A binder for this CheW-like domain-containing protein from Pseudomonadota faces a mixed chemical problem. The site spans helices, strands and loops, with hydrophobic side chains among charged groups and polar backbone. Covering hydrophobic surface usually pays, whereas covering a polar group costs it contact with water.

Target sequence: MAQASPATRELKCLVLPMSGRALIVPNVAVAEIVTQQDVTQQSNAPDWLLGTGTWRGLEIPLIAFDRLCGERDAAPERTGRFVVMYGLEGEGAPPFYGVRIDALPRTETVDPQKLRPAEGSPHDSPLVAARASVGDRECLVPAFGRLGHELTRHIGRRA

Starting nanobody (VHH): QVQLQESGGGLVQPGGSLRLSCAASGSISSMNEVGWYRQPPGKQREWVATILLTGSIVYADSVKGRFAISRDNAKNTVYLQMNDLKPEDTAVYYCNAVEFFKQSWGQGTQVTVSS

Modelled complex:
Amino acid sequence: MAQASPATRELKCLVLPMSGRALIVPNVAVAEIVTQQDVTQQSNAPDWLLGTGTWRGLEIPLIAFDRLCGERDAAPERTGRFVVMYGLEGEGAPPFYGVRIDALPRTETVDPQKLRPAEGSPHDSPLVAARASVGDRECLVPAFGRLGHELTRHIGRRA
Amino acid sequence: QVQLQESGGGLVQPGGSLRLSCAASGSISSMNEVGWYRQPPGKQREWVATILLTGSIVYADSVKGRFAISRDNAKNTVYLQMNDLKPEDTAVYYCNAVEFFKQSWGQGTQVTVSS
């Protein structure tokens, strides 16, 4: 028996540690946490597009979201840990992509209607939709639609 | 669950202007992204412009300087002012809204730029 509640306020999320700040994403957007993912670098790619990797027999794009946010990470060569995300639907959009993380994610509960710009001016990055304070940490909410579009633009595979 | 409905499309001569509207069934002030995409005849849907929850506005290079996106949160409406229209702007224009991971699309409105 399902009790549908349009007032369900809380969403299970994962906090994804990165250099500088963390991302926060809903659990339903996450396909898998992988700790040993090799990266095949892609020439002429923006610095935030690390390359591609093989995951469950699929070639997927692998990204450094902290670089999209302008962060210069102190340990740029620490690779291998990714969160594989479901892509949003759309023509040409990748069905999956990986986001590099610095440590294993933590579960948090978030009310999506309380997402607001964090204190101060709006963030300058076009791929950050919102900020949120979660515990003692400031977390970034990705602009999933825009991110999907940017990935589609830079994935030049032709079959 | 937000429903979106576009209006304001039509036939216009090159160099002309149109203003598209997108009425939302609920609040757009809390949406992570609101924006416009378009699908030219025989081509894949392409991005046009987005307003992010942070307030930042971004445009595709092909429309920068000619199109202006805006919103009226009190009316739950997103607008796309299109100026200096060119034949390559001919497309079905779709309103898009993303709340966290959920996205909604309108039905689309046809814009045709032809003499």

All structures and binding effects here are predicted by computation, not measured in a laboratory. Residues are numbered sequentially along each chain, not by an antibody scheme. Each step edits the running best, initially the starting nanobody, and only improvements carry forward.

## Step 1: F101I

Problem: In the binder's CDR3 loop, F101 rests against target P26, A29, Y86, L88 and F144. Say whether F101I raises predicted binding.

Solution: It doesn't; predicted binding is about flat. Isoleucine keeps target A29 and F144 and adds V28, suggesting that the aromatic ring is dispensable.

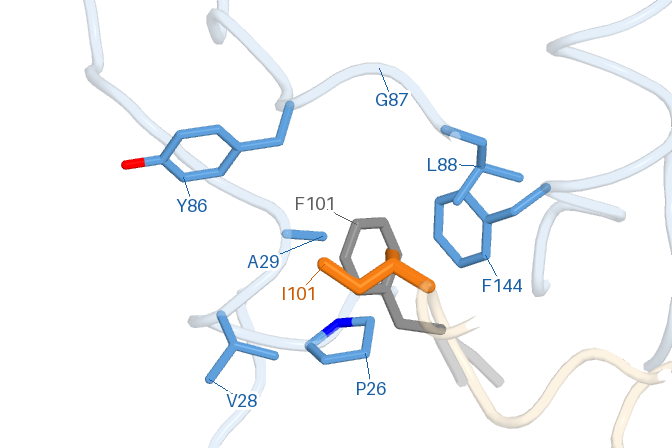
F101I near target V28, A29, Y86 and F144, with the old side chain gray, the new one orange and target residues blue. In every panel, a dashed line is a polar contact in that particular model; some don't hold up in repeat predictions, and the text doesn't count them.

## Step 2: T50V

Problem: T50 in CDR2 lies against target R146. Is T50V expected to give the target a stronger partner?

Solution: No, a far weaker one in the model. Valine still meets R146, but the pose shifts and binder L52 and F100 lose contacts. Threonine's hydroxyl may matter, though the contacts don't show how.

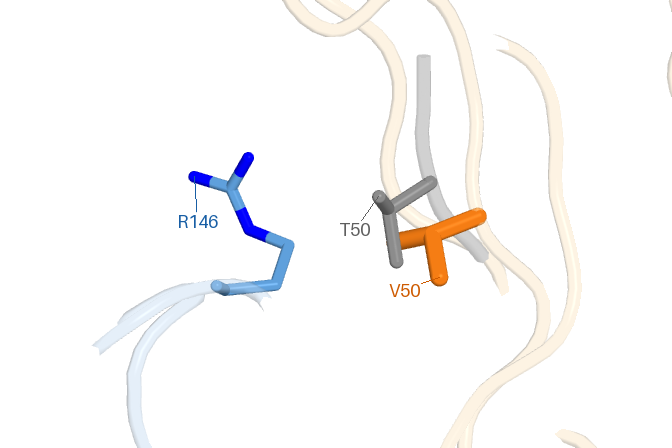
T50V beside target R146.

## Step 3: T54L

Problem: T54 in CDR2 touches target P122 and A129, sharing a backbone hydrogen bond with A129. Is T54L predicted to improve on the running best?

Solution: Yes, an improvement, and it carries forward. In a shifted pose, leucine lies along target L115, R116 and P117, and binder F101 gains a backbone hydrogen bond with target E89. Better hydrophobic packing probably contributes.

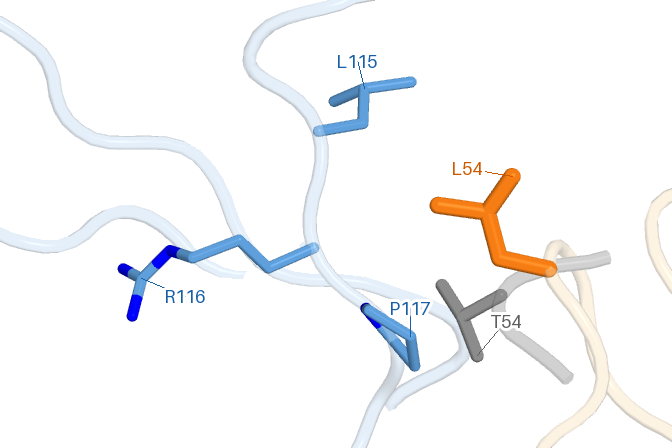
T54L near target L115, R116 and P117, with the old binder laid onto the new pose.

## Step 4: F101I

Problem: Binder F101 now touches target A29 and pairs its backbone with that of E89. Say whether F101I raises predicted binding in this pose.

Solution: It doesn't; the prediction hardly moves. Isoleucine touches target G87 instead and keeps the backbone bond, which may matter more than either side chain's packing.

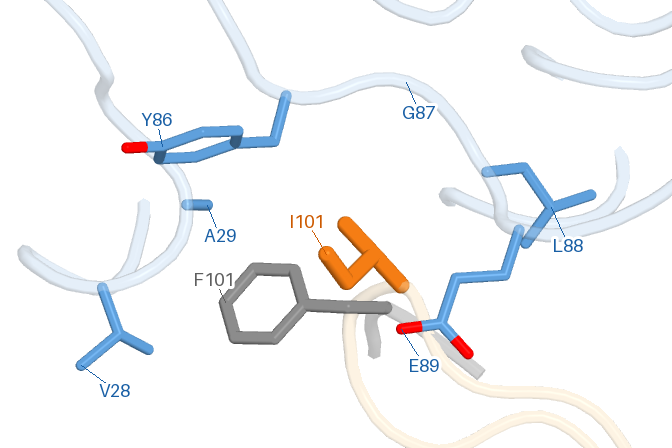
F101I near target A29, G87 and E89.

## Step 5: S56G and V98H

Problem: S56 in CDR2 touches target A118 and hydrogen-bonds to its backbone, while V98 in CDR3 sits against target G145. Do S56G and V98H make a stronger predicted partner?

Solution: No, a far weaker one is predicted. Glycine makes no steady contact, histidine only grazes target F144 and G145, and the pose shifts. The lost hydrogen bond or histidine's bulk could each be responsible.

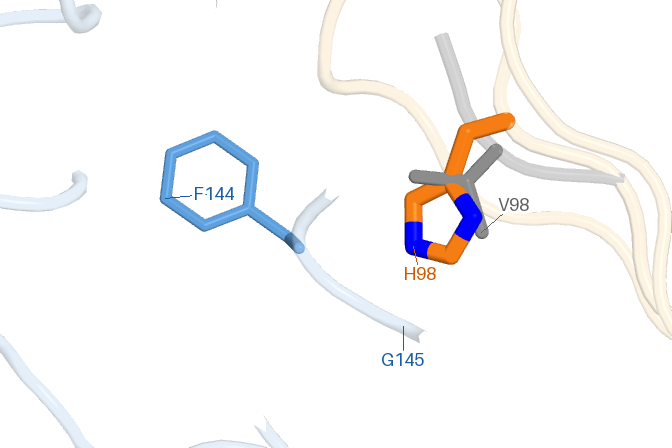
V98H near target F144 and G145, with the old binder laid onto the new pose.

## Step 6: L54V and F101N

Problem: Binder L54 covers target L115, R116 and P117; binder F101 touches A29 and bonds to E89's backbone. Is L54V with F101N a predicted improvement?

Solution: Yes, and both edits join the running best. Valine keeps leucine's partners, asparagine keeps the backbone bond, and binder F100 gains target V28 and A29. A smaller residue at 101 may give F100 room, but neither edit can be credited alone.

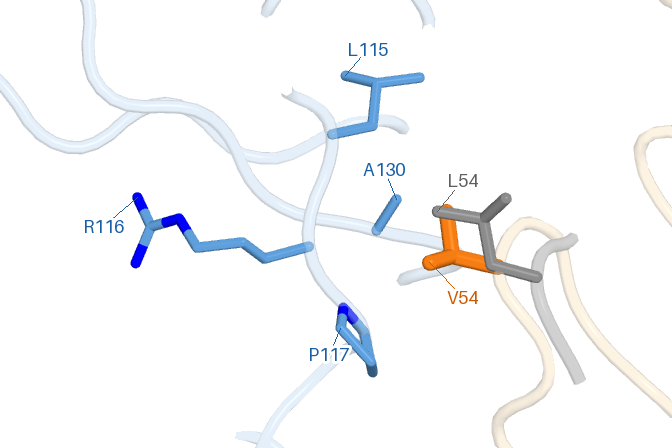
L54V near target L115, R116, P117 and A130.

## Step 7: N101I

Problem: Binder N101 meets target E89 backbone to backbone. Say whether N101I raises predicted binding.

Solution: It doesn't; it lowers it. Isoleucine keeps that bond and adds target A29 and Y86, but binder F100 trades V28 and A29 for P26. A bulky hydrophobic residue at 101 seems to compete with its neighbour for the same patch.

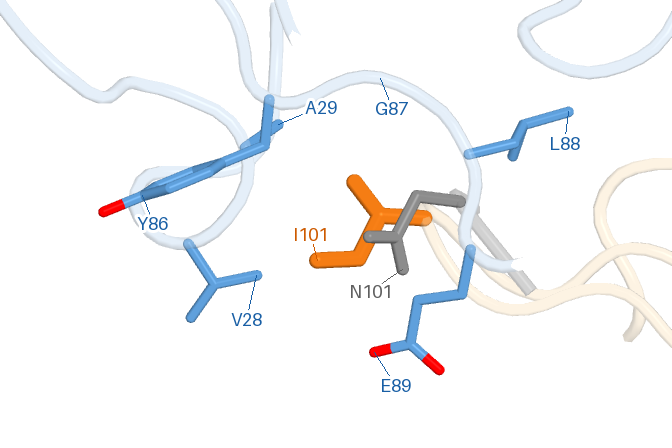
N101I near target V28, A29, Y86 and E89.

## Step 8: N101S and K102G

Problem: Target E89 shares a backbone bond with binder N101 and a salt bridge with binder K102. Are N101S and K102G expected to make a stronger partner?

Solution: No, a much weaker one in the model. Both links vanish, and the new residues only brush the target around L88. Glycine's flexibility may loosen CDR3, though serine's share is unknown.

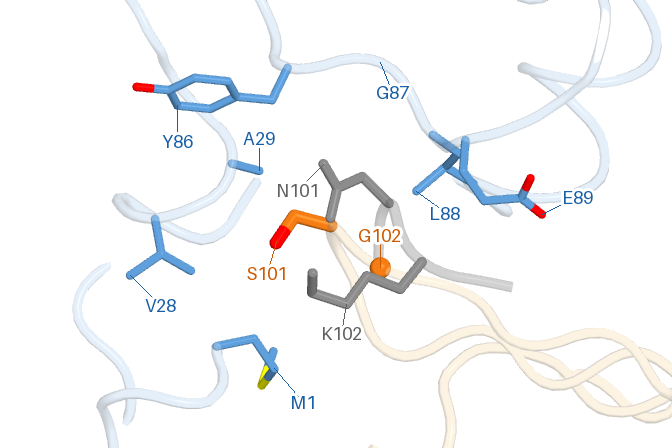
N101S and K102G near target G87, L88 and E89.

## Step 9: S56L and K102H

Problem: Binder S56 bonds to target A118's backbone, and binder K102 pairs its charge with E89. Is S56L with K102H predicted to improve on the running best?

Solution: No, a large step backward. Leucine's side chain cannot hydrogen-bond and scarcely reaches target A118 and V128, whereas histidine still hydrogen-bonds to E89. That points toward position 56 without isolating it.

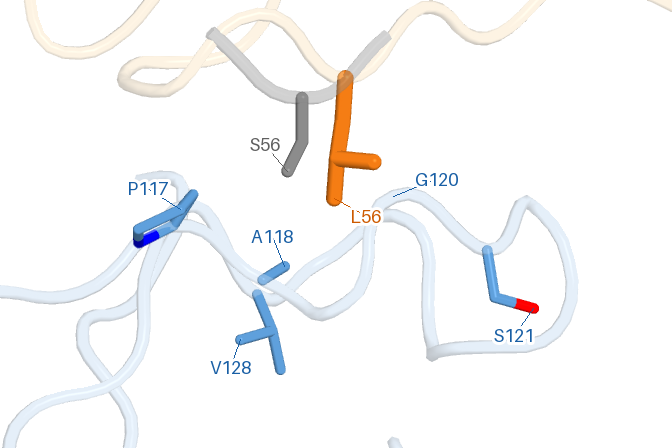
S56L near target A118 and V128.

## Step 10: S56K

Problem: Binder S56 reaches only the backbone of target A118. Say whether S56K raises predicted binding.

Solution: It does, and S56K carries forward. Lysine hydrogen-bonds to the backbones of target A118, S125 and V128 and lies against A118, E119 and A129. Binder Y37 also gains a hydrogen bond to target R146. Lysine's length probably brings its charged amine to carbonyls that serine cannot reach.

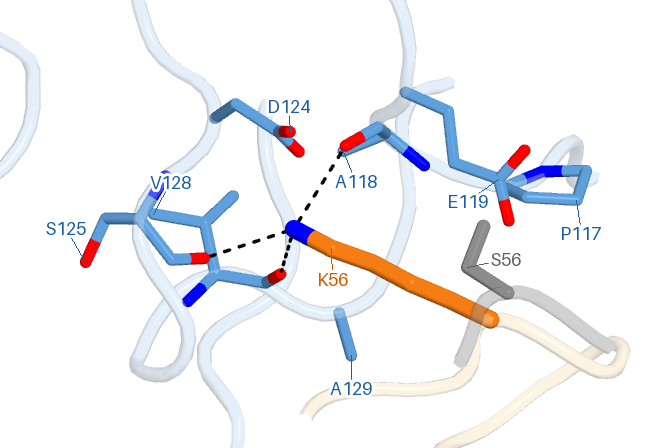
S56K among target A118, E119, S125, V128 and A129.

## Step 11: K102F

Problem: K102 in CDR3 forms a salt bridge with target E89. Does K102F give the target a stronger predicted partner?

Solution: No, a roughly equivalent one, so lysine stays. Phenylalanine leans on E89 instead. Either the salt bridge contributes little or the new packing makes up for it.

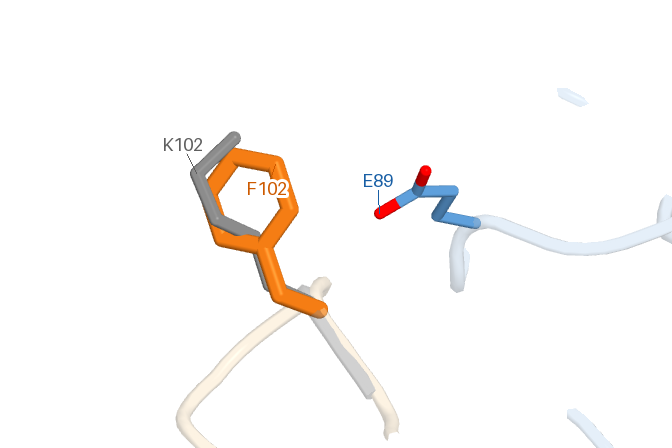
K102F beside target E89.

## Step 12: N101P and K102R

Problem: Binder N101 now bonds to the backbones of target G87 and E89, beside the salt bridge from binder K102 to E89. Is N101P with K102R a predicted improvement?

Solution: No, a major setback, and the model cannot place the binder reliably. Arginine preserves the charge, so proline is the likelier cause: it restricts the loop and has no backbone NH to donate.

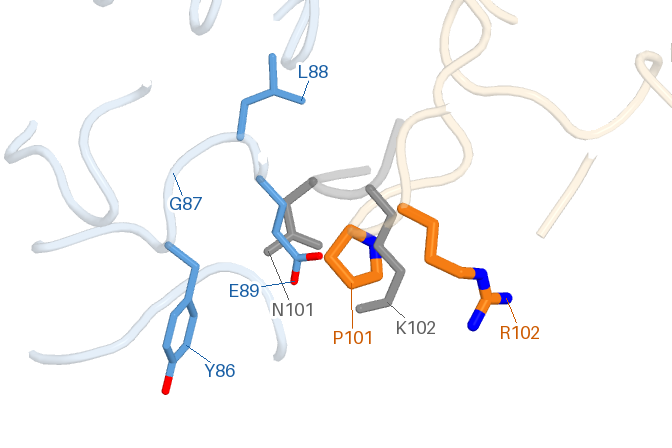
N101P and K102R near target G87 and E89, with the variant laid onto the earlier design's pose.

## Step 13: V54W and K56A

Problem: Binder V54 touches target L115, R116 and P117; binder K56 bonds to the backbones of A118, S125 and V128. Say whether V54W with K56A raises predicted binding.

Solution: It doesn't; predicted binding falls sharply. Tryptophan still finds target L115, P117 and A130, but alanine merely grazes P117. Losing lysine's hydrogen bonds is a likely cause, though tryptophan's size may contribute.

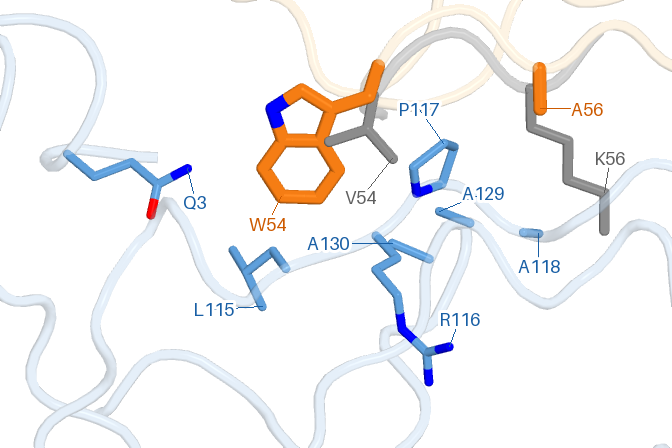
V54W and K56A near target L115, P117, A118 and A130.

## Step 14: G55I

Problem: G55 in CDR2 makes only glancing contact with target E119. Is G55I expected to make a stronger partner?

Solution: No, a weaker one is predicted. Isoleucine reaches target P117, while binder V54 loses L115, R116 and P117. The added side chain appears to displace its neighbour, or to strain a turn that suits glycine.

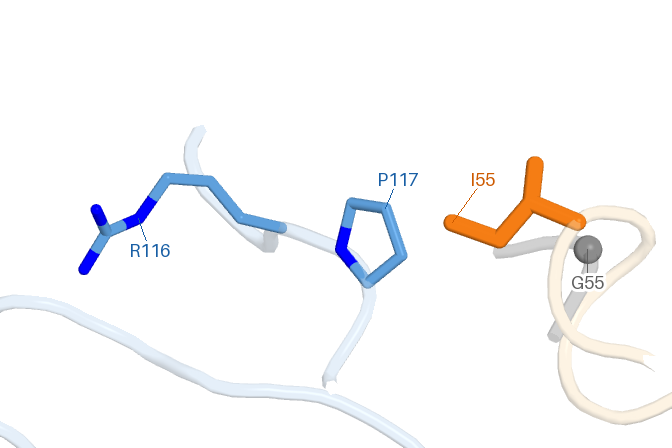
G55I beside target R116 and P117.

## Step 15: L53I and N96P

Problem: L53 in CDR2 lightly brushes target L115, A129, A130 and V141, and N96 at the base of CDR3 just reaches target H149. Is L53I with N96P predicted to improve on the running best?

Solution: No, a long step backward. Isoleucine settles against A129, and proline has no steady target contact. The contacts don't explain the loss; proline may disturb the strand that supports CDR3.

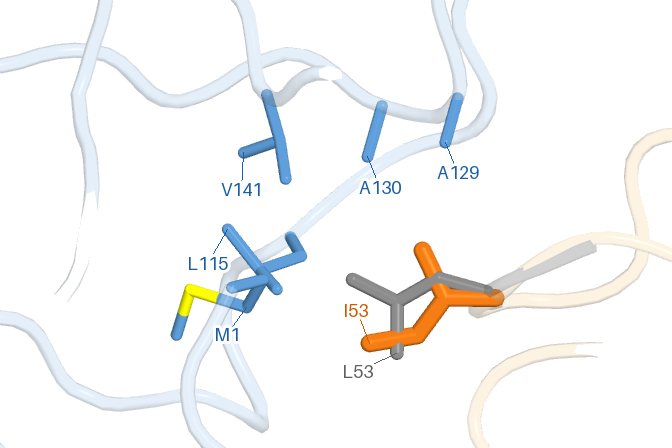
L53I near target L115, A129, A130 and V141.

## Step 16: E33V and N96Q

Problem: E33 in CDR1 touches target A143 and G145 and hydrogen-bonds to the backbones of F144, G145 and R146. Binder N96 grazes target H149. Say whether E33V with N96Q raises predicted binding.

Solution: It doesn't; predicted binding drops steeply, and no dependable pose emerges. Glutamate probably caps the exposed NH groups at the start of a target helix, which valine cannot do. A role for N96Q remains possible.

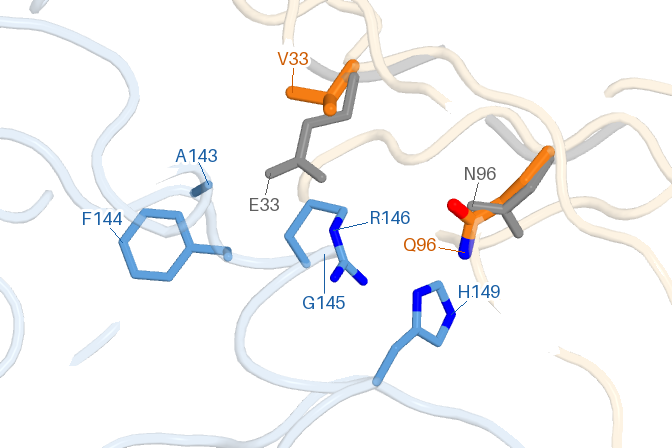
E33V and N96Q near target F144, G145, R146 and H149, with the variant laid onto the earlier design's pose.

## Step 17: L52K and V54W

Problem: In CDR2, L52 sits on target A129 and A143, and V54 on target L115, R116 and P117. Do L52K and V54W make a stronger predicted partner?

Solution: No, a far weaker one in the model, with its placement uncertain. Lysine may bury a charge against two alanines, and tryptophan may crowd the loop. The two effects cannot be separated.

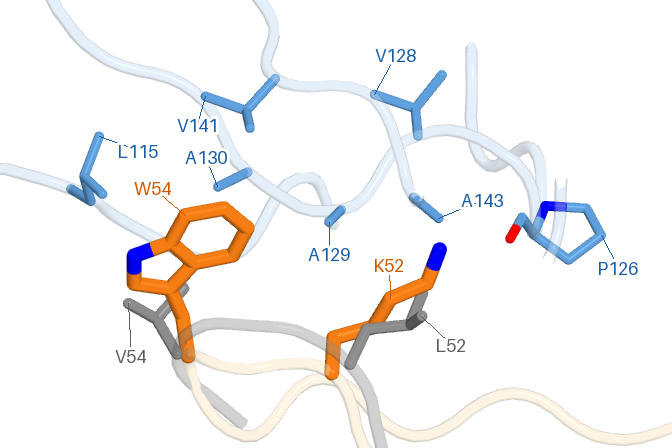
L52K and V54W near target L115, A129 and A143, with the variant laid onto the earlier design's pose.

## Step 18: T50I and L52E

Problem: Binder T50 touches target R146, and binder L52 covers A129 and A143. Is T50I with L52E a predicted improvement?

Solution: No, a large step backward. Isoleucine keeps R146, glutamate keeps only A129, and binder Y37 loses its hydrogen bond to R146. A charge on nonpolar surface could be responsible, as could the loss of threonine, which is costly by itself in step 2.

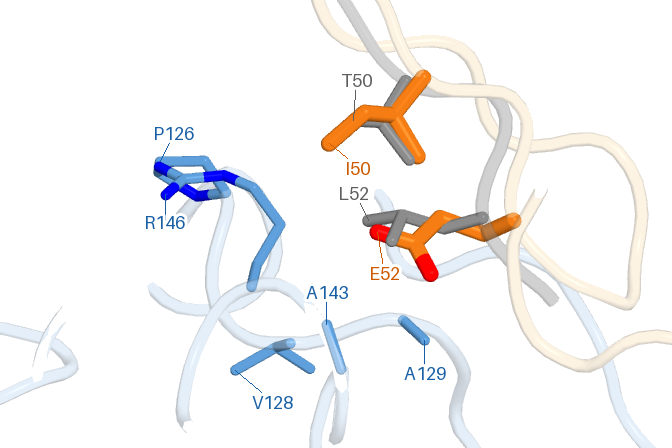
T50I and L52E near target A129, A143 and R146.

## What the target wants

The overall best carries T54V (by way of leucine), S56K and F101N, and is predicted to bind far better than the start, with a confidently modelled interface.

Final sequence: QVQLQESGGGLVQPGGSLRLSCAASGSISSMNEVGWYRQPPGKQREWVATILLVGKIVYADSVKGRFAISRDNAKNTVYLQMNDLKPEDTAVYYCNAVEFNKQSWGQGTQVTVSS

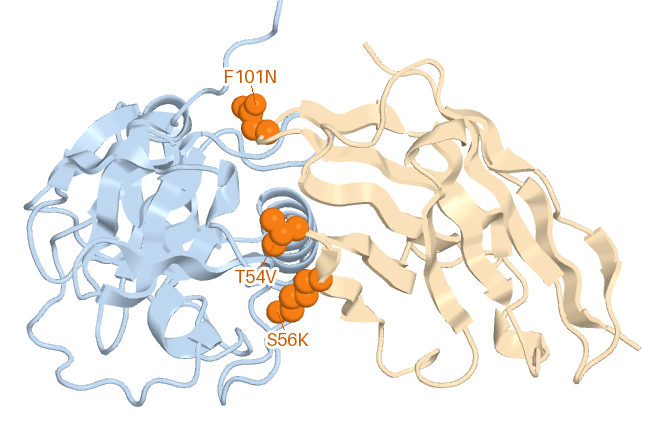
The final complex, with the target pale blue, the binder pale orange and side chains that differ from the start as orange spheres.

The predictions favor a binder that hydrogen-bonds to the target's backbone. That means glutamate at 33 for target F144 to R146, lysine at 56 for target A118, S125 and V128, and asparagine at 101 for target G87 and E89. Single edits support the choices at 56 and 101, while the case for E33 rests on its contacts and a paired edit.

Around these anchors, they favor hydrophobic packing: leucine at 52 on target A129 and A143, valine or leucine at 54 along target L115 to P117, and phenylalanine at 100 on target V28, A29 and F144. The binder's framework adds Y37, W47 and W105 around target R146 and H149, though no edit tests them. Threonine is preferred at 50 and glycine at 55, while 102 accepts lysine or phenylalanine.

The predictions disfavor side chains that gain contacts at a neighbour's expense, as isoleucine does at 55 and in place of N101. On the less certain evidence of paired edits, they also argue against charge at 52, tryptophan at 54, a residue at 56 without a hydrogen-bonding side chain, and proline or glycine at the CDR3 positions where they are tried.